A leucine on one helix of the acyl carrier protein from Flavobacteriales bacterium sat at the heart of this binding site, its greasy side chain and polar backbone both within reach of a binder. The binder here was an antibody Fv, altered step by step. All the structures and binding outcomes below came from computation, and none was measured.

Target sequence: MNQSNDIVNALQSLMRTFFKQPHLTINTQTTADEINEWDSLNHMNFIHEVELLFDIQFQFVEVMAFENIGQLVKSIQQKV

Starting Fv: VH: QVQLVQSGGGVVQPGRSLKLSCLASGYVDDILVMNWVKQRPGRGLEWIGRILIQIGLTHYNQDFKDRFTISRDKSKNTLYLQMNSLRPEDTAVYYCARVILESLADWGQGTLVTVSS VL: DIQMTQSPSTLSASVGDRVTITCKASENINNYLSWYQQKPGKAPKLLIYGGSNLETGVPSRFSGSGSGTDFTLTISSLQPDDFATYYCGQLYSTPGTFGQGTKVEVK

Modelled complex:
Amino acid sequence: MNQSNDIVNALQSLMRTFFKQPHLTINTQTTADEINEWDSLNHMNFIHEVELLFDIQFQFVEVMAFENIGQLVKSIQQKV
Amino acid sequence: QVQLVQSGGGVVQPGRSLKLSCLASGYVDDILVMNWVKQRPGRGLEWIGRILIQIGLTHYNQDFKDRFTISRDKSKNTLYLQMNSLRPEDTAVYYCARVILESLADWGQGTLVTVSS
Amino acid sequence: DIQMTQSPSTLSASVGDRVTITCKASENINNYLSWYQQKPGKAPKLLIYGGSNLETGVPSRFSGSGSGTDFTLTISSLQPDDFATYYCGQLYSTPGTFGQGTKVEVK
């Protein structure tokens, strides 16, 4: 059973470790600009960690197009 | 810091089933992925499979996926390994372990399963 | 499946020796290589993650190096507590796999 909220929680936990922000909270409207240390260099590395976590692959154009966590969650739901 | 306490092992006859448990405590809110690992006496480590806790997504070593099932109960912070149709070669210590960024950072103490007539 | 090959399988050493263990992956795993220590009757313990990062609480005489397919664990000056079996492992690709182990024993 793949629920949007469970995916958000998994991403939050990954982001806390990856960005070294143990108290970070997110929701579907959260953007990269709102997260310290989430720059263009770390974007591709973070997306790769998401691919490893869920055992999925994103197409490059998807990665370039998403604007917030909600769009990332929707793409994950379609691939798991 | 996370502590993993295992239970559910024992001596069983071939063909029987056994369900192993792994209870997580401490800072459990950020547990993402748990693994099960098998180690036969005097042998190396063998990966059984993983579960992504939040969504229940599992992936298995092909050698085990027909007889072993990984599951969890989020409300009890407990991971399970259901082992069916047990064989003598399943005699081993079974470990649960917590994954952090593709490494096994925290390990349970291990559970001995002995399958013999 | 990514095969992990450790060398040597057994190593006899004395306290104070510099010990080197190698691990070779059959495919590129970038730096997603971990080293574990295991003593008889105990669970494995993570020493090194990401090829070269020392896990919290692990003595600084342990170090890891390498990337891609060739990785090395080094103990700069072996201590009595270091006689154990060492495993490399990868979770980069499913299924996860481990090296066959290297037993470091008293010379």
């Amino acid at each position: 059973m793949n629920q949007s909220n469970d995916i958000v929680n998994a991403l939050q936990s990954l982001m806390r470790t990856f960005f070294k922000q143990p108290h970070l909270t997110i929701n579907t409207q959260t953007t990269a600009d709102e997260i310290n240390e989430w720059d263009s260099l770390n974007h591709m590395n973070f997306i790769h960690e998401v691919e490893l976590l869920f055992d999925i692959q994103f197409q490059f154009v998807e990665v370039m197009a998403f604007e917030n966590i909600g769009q990332l969650v929707k793409s994950i739901q379609q691939k798991v | 810091q996370v502590q993993l306490v295992q239970s559910g092992g024992g001596v069983v006859q071939p063909g029987r089933s056994l369900k192993l448990s792994c209870l997580a405590s401490g800072y459990v809110d950020d547990i993402l992925v748990m693994n099960w690992v098998k180690q036969r006496p005097g042998r190396g480590l063998e990966w059984i499979g993983r579960i992504l806790i939040q969504i229940g997504l599992t992936h298995y070593n092909q050698d085990f996926k027909d007889r072993f099932t990984i599951s969890r109960d989020k409300s009890k912070n407990t991971l399970y390994l259901q082992m069916n149709s047990l064989r003598p070669e399943d005699t081993a210590v079974y470990y649960c372990a917590r994954v952090i960024l593709e490494s096994l950072a925290d390990w349970g103490q291990g559970t001995l399963v002995t399958v013999s007539s | 499946d990514i095969q992990m090959t450790q060398s040597p399988s057994t190593l006899s050493a004395s306290v104070g020796d510099r010990v080197t263990i190698t691990c070779k992956a059959s495919e590129n795993i970038n730096n997603y290589l971990s080293w574990y220590q295991q003593k008889p009757g105990k669970a494995p313990k993570l020493l090194i993650y990401g090829g070269s990062n020392l896990e919290t609480g692990v003595p600084s005489r342990f170090s890891g190096s390498g990337s891609g397919t060739d990785f090395t664990l080094t103990i700069s000056s072996l201590q009595p507590d270091d006689f154990a079996t060492y495993y490399c492992g990868q979770l980069y690709s499913t299924p996860g796999t481990f090296g066959q182990g290297t037993k470091v024993e008293v010379k």

Numbering runs sequentially along each chain. Antibody residues carry VH or VL, and unprefixed residues belong to the target.

That central leucine was L53. At the start, VH L32 and VH L52 rested against it, and VH R50 hydrogen-bonded to its backbone. Nearby, VH D30 paired with R16, VH K74 with D6, and VL Y32 hydrogen-bonded to E49. Each step was compared with the parent sequence, the best design up to that point.

## Step 1: VH 28 and 33

With VH V28→T and VH V33→L in CDR-H1, predicted binding was improved. Position 28 made no lasting target contact either way. At 33, valine had only grazed L53, whereas the longer leucine packed against it, and VH R50 gained a hydrogen bond to the backbone of L52. Better hydrophobic reach is a plausible explanation, although the substitutions were not separated. Both entered the parent sequence.

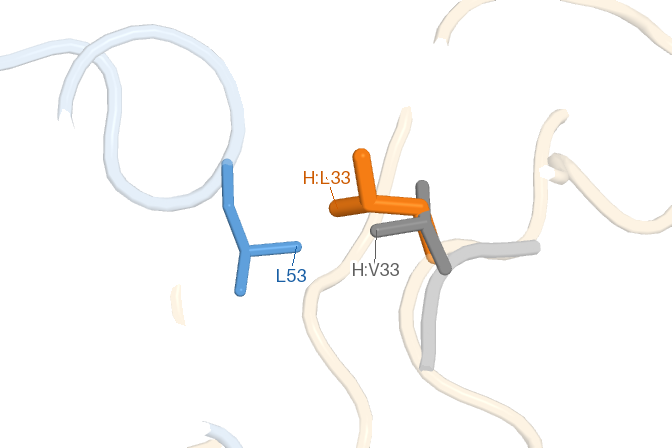
VH V33→L beside L53, with the old side chain in gray, the new one in orange and target residues in blue. Each close-up shows one of several predicted models, with close polar atoms joined by dashes; a bond that most other predictions lack is treated as absent in the text.

## Step 2: VH 54 and VL 94

VH Q54→F and VL T94→I left predicted binding essentially unchanged. In CDR-H2, phenylalanine covered D6, N9 and A10, as glutamine had. In CDR-L3, isoleucine turned a glancing contact with D55 into real packing. However, the hydrogen bonds from VH D30 to S13 and VH H59 to D55 disappeared, perhaps offsetting any gain. Neither substitution was kept.

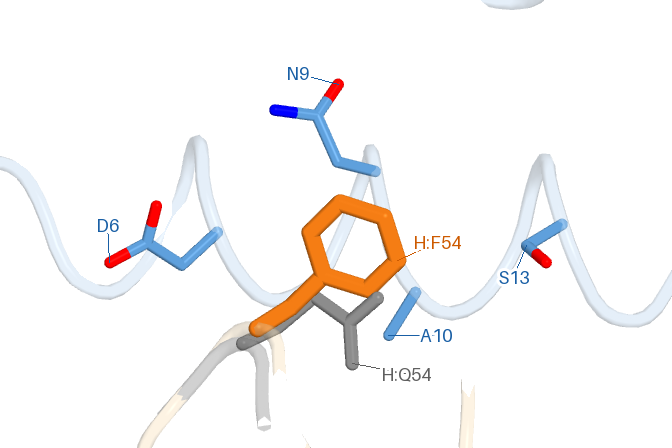
VH Q54→F with D6, N9, A10 and S13.

## Step 3: VH 33 and 54

The pairing of VH L33→F and VH Q54→N ranked far lower, and no reliable complex emerged. Phenylalanine may have been too bulky for leucine's place against L53, or asparagine too short to span D6, N9 and A10. Without a trustworthy structure, these remain guesses. Both were discarded.

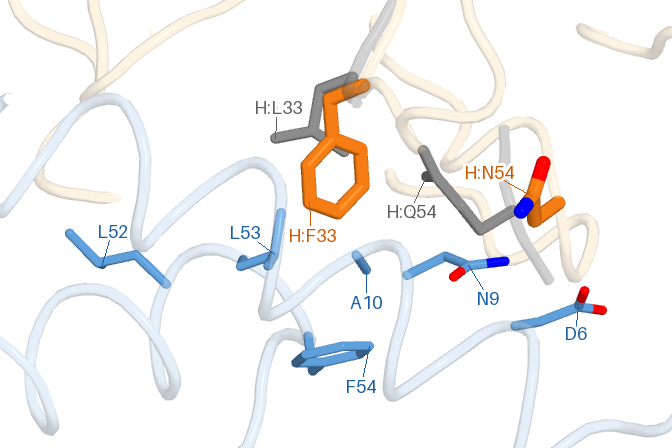
VH Q54→N and VH L33→F with D6, N9, A10, L52, L53 and F54.

## Step 4: VH 50 and 54

VH R50→W with VH Q54→M was computed to be strongly unfavorable, and the placement of the Fv became uncertain. Arginine had hydrogen-bonded to the backbone of L52 and L53, a job poorly suited to a rigid tryptophan with just one donor. Methionine also removed the polar amide beside D6 and N9, so the cause could not be isolated. The parent sequence stood.

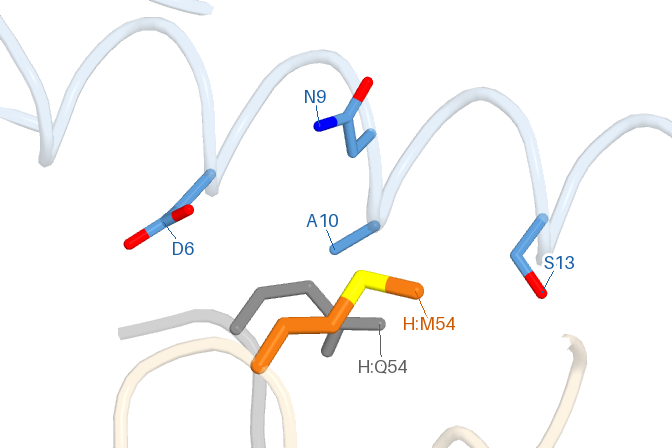
VH Q54→M with D6, N9, A10 and S13.

## Step 5: VH 100

VH I100→V, in CDR-H3, ranked higher and was carried forward. Both side chains merely brushed T17, so direct contact did not explain the gain. Elsewhere, VH L101 now packed against E49 and VL Y92 against H48, suggesting that removing a methyl group let the loops settle closer to the target.

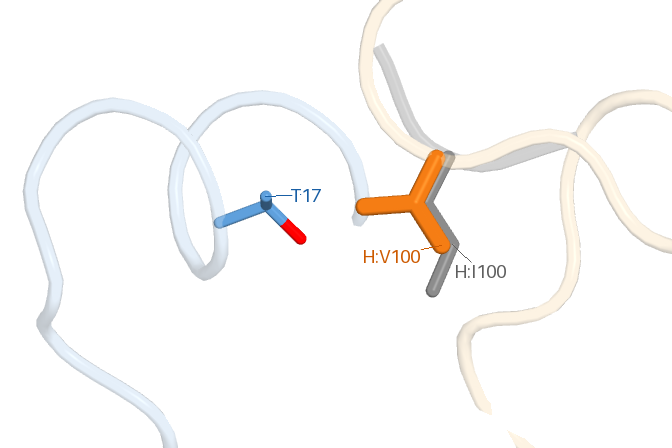
VH I100→V beside T17.

## Step 6: VH 32 and 101

After VH L32→R and VH L101→Q, predicted binding was sharply reduced, with no dependable binding geometry. VH L32 had nestled among A10, S13, L14 and L53, a mostly nonpolar patch where burying a charge would probably be costly. VH L101 had lain across T17 and E49. Either polar replacement could have hurt, and both were dropped.

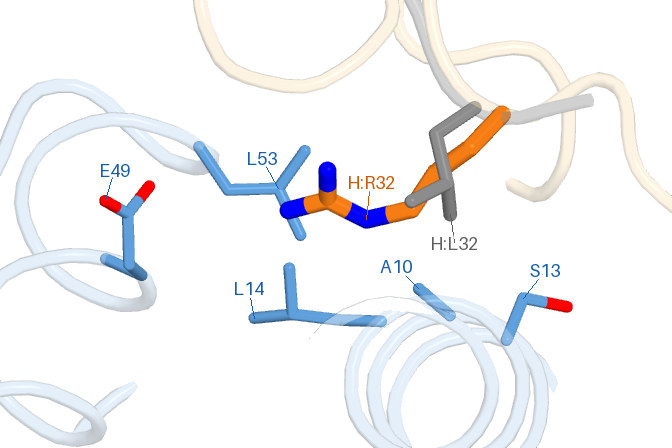
VH L32→R, overlaid on the parent sequence's pose, with A10, S13, L14, E49 and L53.

## Step 7: VH 52 and 101, VL 30

Combining VH L52→F, VH L101→F and VL N30→P gave a design that ranked much lower and could not be placed with confidence. The aromatic rings may have crowded the spaces that leucine had filled, against L53 and F54 in one case and T17 and E49 in the other. Proline, replacing an asparagine that skimmed H48, could also have distorted CDR-L1. None was retained.

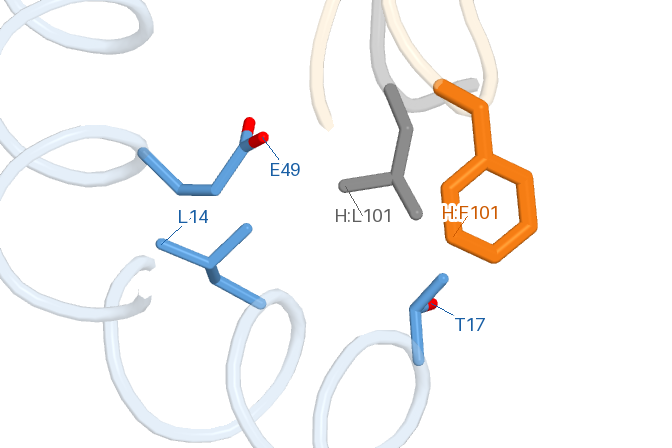
VH L101→F, superimposed on the parent sequence's pose, with L14, T17 and E49.

## Step 8: VH 102

VH E102→M made no appreciable difference to predicted binding. Glutamate had packed against L52 while holding its negative charge near E49. Methionine kept the packing and removed the likely repulsion, but VH L101 lost its contact with E49, which may have cancelled the benefit. The parent sequence kept glutamate.

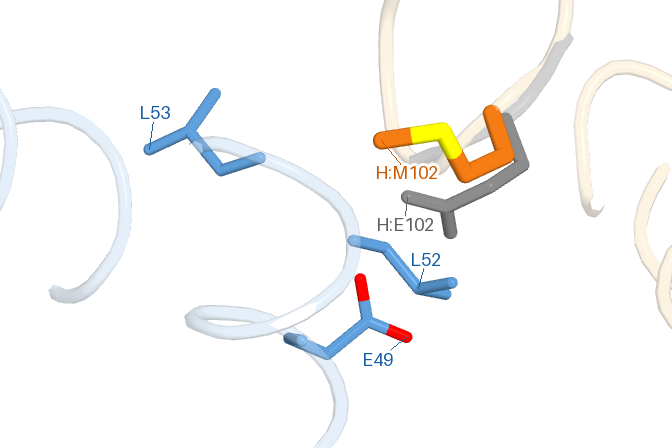
VH E102→M with E49, L52 and L53.

## Step 9: VH 33, 55 and 101

Together, VH L33→V, VH I55→Y and VH L101→N were computed to be highly unfavorable, yielding no credible complex. They shortened the side chain facing L53, put a large ring where isoleucine had met D6 and F54, and placed a small polar group by T17 and E49. Any of these might have spoiled the fit, and all were set aside.

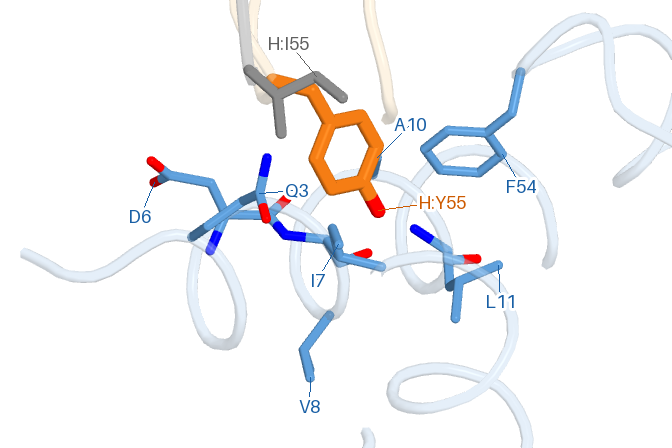
VH I55→Y, laid over the parent sequence's pose, with Q3, D6, I7, V8, A10, L11 and F54.

## Step 10: VH 27, 29 and 101

Predicted binding was reduced by the combination of VH Y27→F, VH D29→A and VH L101→F. Position 27 lost its faint contacts with R16 and P22, while 29 still just reached S13. Phenylalanine at 101 held T17 but not E49, and VL Y92 slipped off H48. The contacts gained in step 5 had thus gone, possibly because the ring fitted less snugly, though the CDR-H1 substitutions may have contributed. The parent sequence stayed in place.

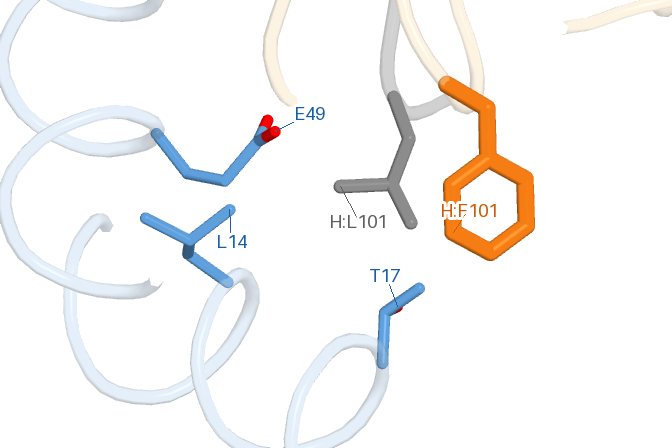
VH L101→F with L14, T17 and E49.

## Step 11: VL 32

VL Y32→H, in CDR-L1, ranked level with the parent sequence and was not adopted. Tyrosine had packed against H48 and L52 and hydrogen-bonded to E49, whereas the smaller histidine touched them only lightly. The contacts alone would have suggested a loss, so this edge of the interface may have contributed less than it appeared to.

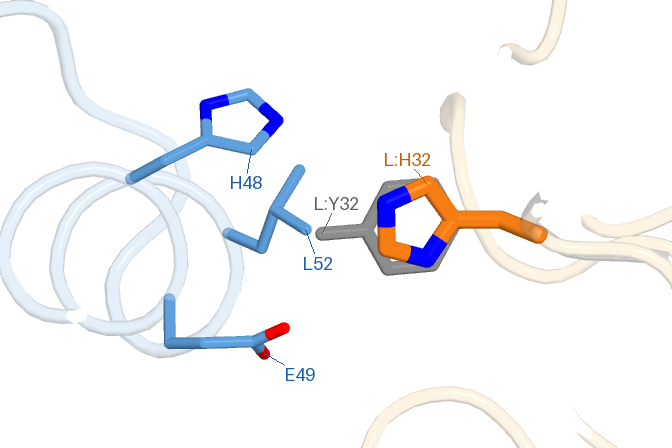
VL Y32→H with H48, E49 and L52.

## Step 12: VH 55

VH I55→V, in CDR-H2, ranked lower. Valine kept D6 and picked up I7 but no longer reached F54. VH Q54 also lost D6, and VH L101 lost E49. Isoleucine's extra carbon seemed to matter for reaching the aromatic ring, and isoleucine stayed.

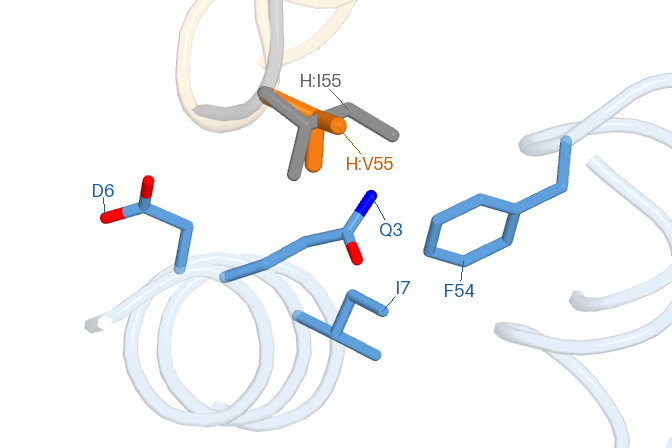
VH I55→V with Q3, D6, I7 and F54.

## Step 13: VH 33 and 102

VH L33→V and VH E102→G greatly reduced predicted binding. Valine once again only grazed L53, and glycine gave up the packing against L52. VH D30 also lost its hold on S13 and its salt bridge to R16. Thinner cover over these neighboring leucines probably outweighed any relief from removing the charge near E49. Neither substitution went forward.

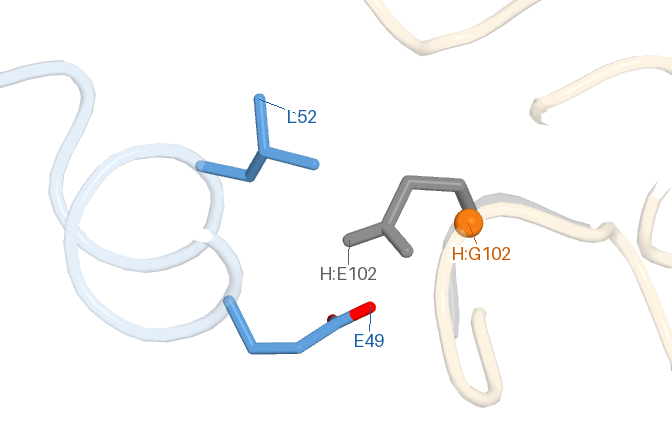
VH E102→G with E49 and L52.

## Step 14: VH 102 and 104, VL 94

VH E102→M, VH L104→I and VL T94→I were jointly computed to be favorable, and all joined the parent sequence. Methionine packed against L52 without bringing a charge near E49, and this time VH L101 kept its contact there. VL I94 packed against D55, although VH H59 lost its hydrogen bond to that residue. Position 104 stayed clear of the target, so any effect was presumably indirect. The other substitutions had each appeared in steps with no net gain, and none could be credited alone.

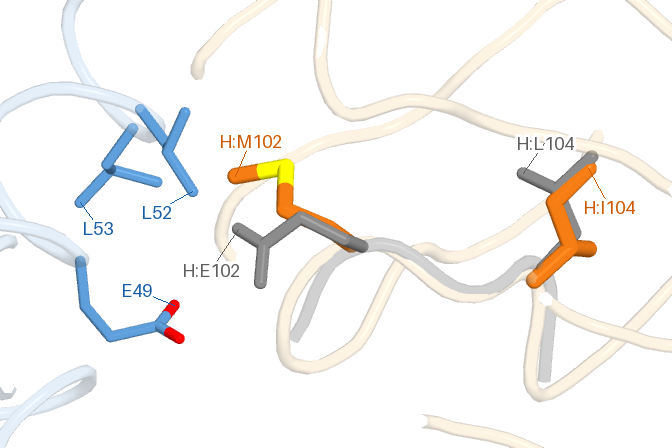
VH E102→M and VH L104→I with E49, L52 and L53.

## Step 15: VH 52 and VL 94

VH L52→F with VL I94→G ranked far lower. Phenylalanine added A10 to leucine's contacts with L53 and F54, while glycine let go of D55. VH H59 regained its hydrogen bond, but VH D30 lost its S13 packing and R16 salt bridge, and VH Q54 lost D6. The larger ring may have nudged the Fv out of position, though the glycine could also have been responsible. Both were rejected.

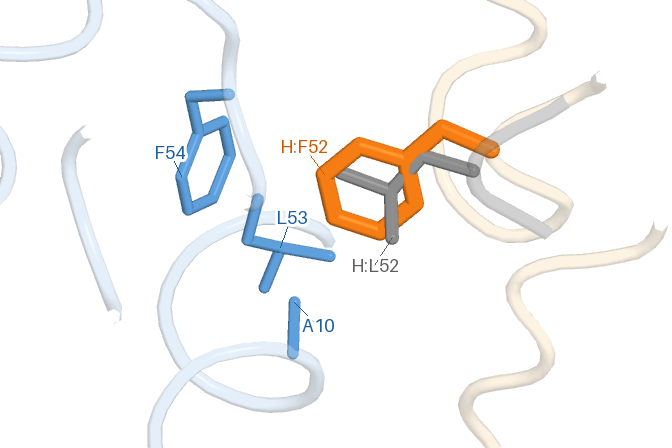
VH L52→F with A10, L53 and F54.

## What this target wants

The best design overall came from step 14. It ranked far higher than the start and had a confidently predicted interface, carrying VH V28→T, V33→L, I100→V, E102→M and L104→I, plus VL T94→I.

Final Fv: VH: QVQLVQSGGGVVQPGRSLKLSCLASGYTDDILLMNWVKQRPGRGLEWIGRILIQIGLTHYNQDFKDRFTISRDKSKNTLYLQMNSLRPEDTAVYYCARVVLMSIADWGQGTLVTVSS VL: DIQMTQSPSTLSASVGDRVTITCKASENINNYLSWYQQKPGKAPKLLIYGGSNLETGVPSRFSGSGSGTDFTLTISSLQPDDFATYYCGQLYSIPGTFGQGTKVEVK

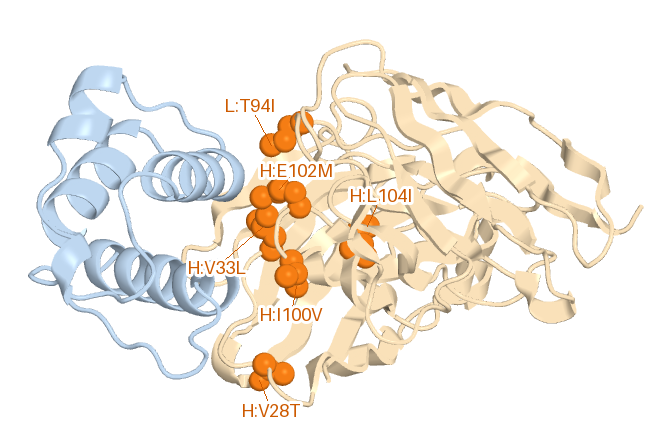
The final complex, with the target in pale blue, the Fv in pale orange and side chains that differ from the start as orange spheres.

The predictions favored medium-sized aliphatic side chains around L52, L53 and F54: leucine at VH 32, 33 and 52, isoleucine at VH 55, and a long side chain such as methionine at VH 102. Leucine at VH 101 covered T17 and E49, with valine preferred over isoleucine beside it at VH 100. The best design also retained polar anchors, with VH R50 on the backbone of L52 and L53, VH D30 on S13 and R16, and VH K74 on D6. VL 32 appeared more forgiving.

The predictions argued against shortening the side chains that reached L52, L53 and F54, and against putting aromatic or polar groups in place of the aliphatic core. Most of that evidence came from combined substitutions, so the overall pattern is firmer than the verdict on any one residue.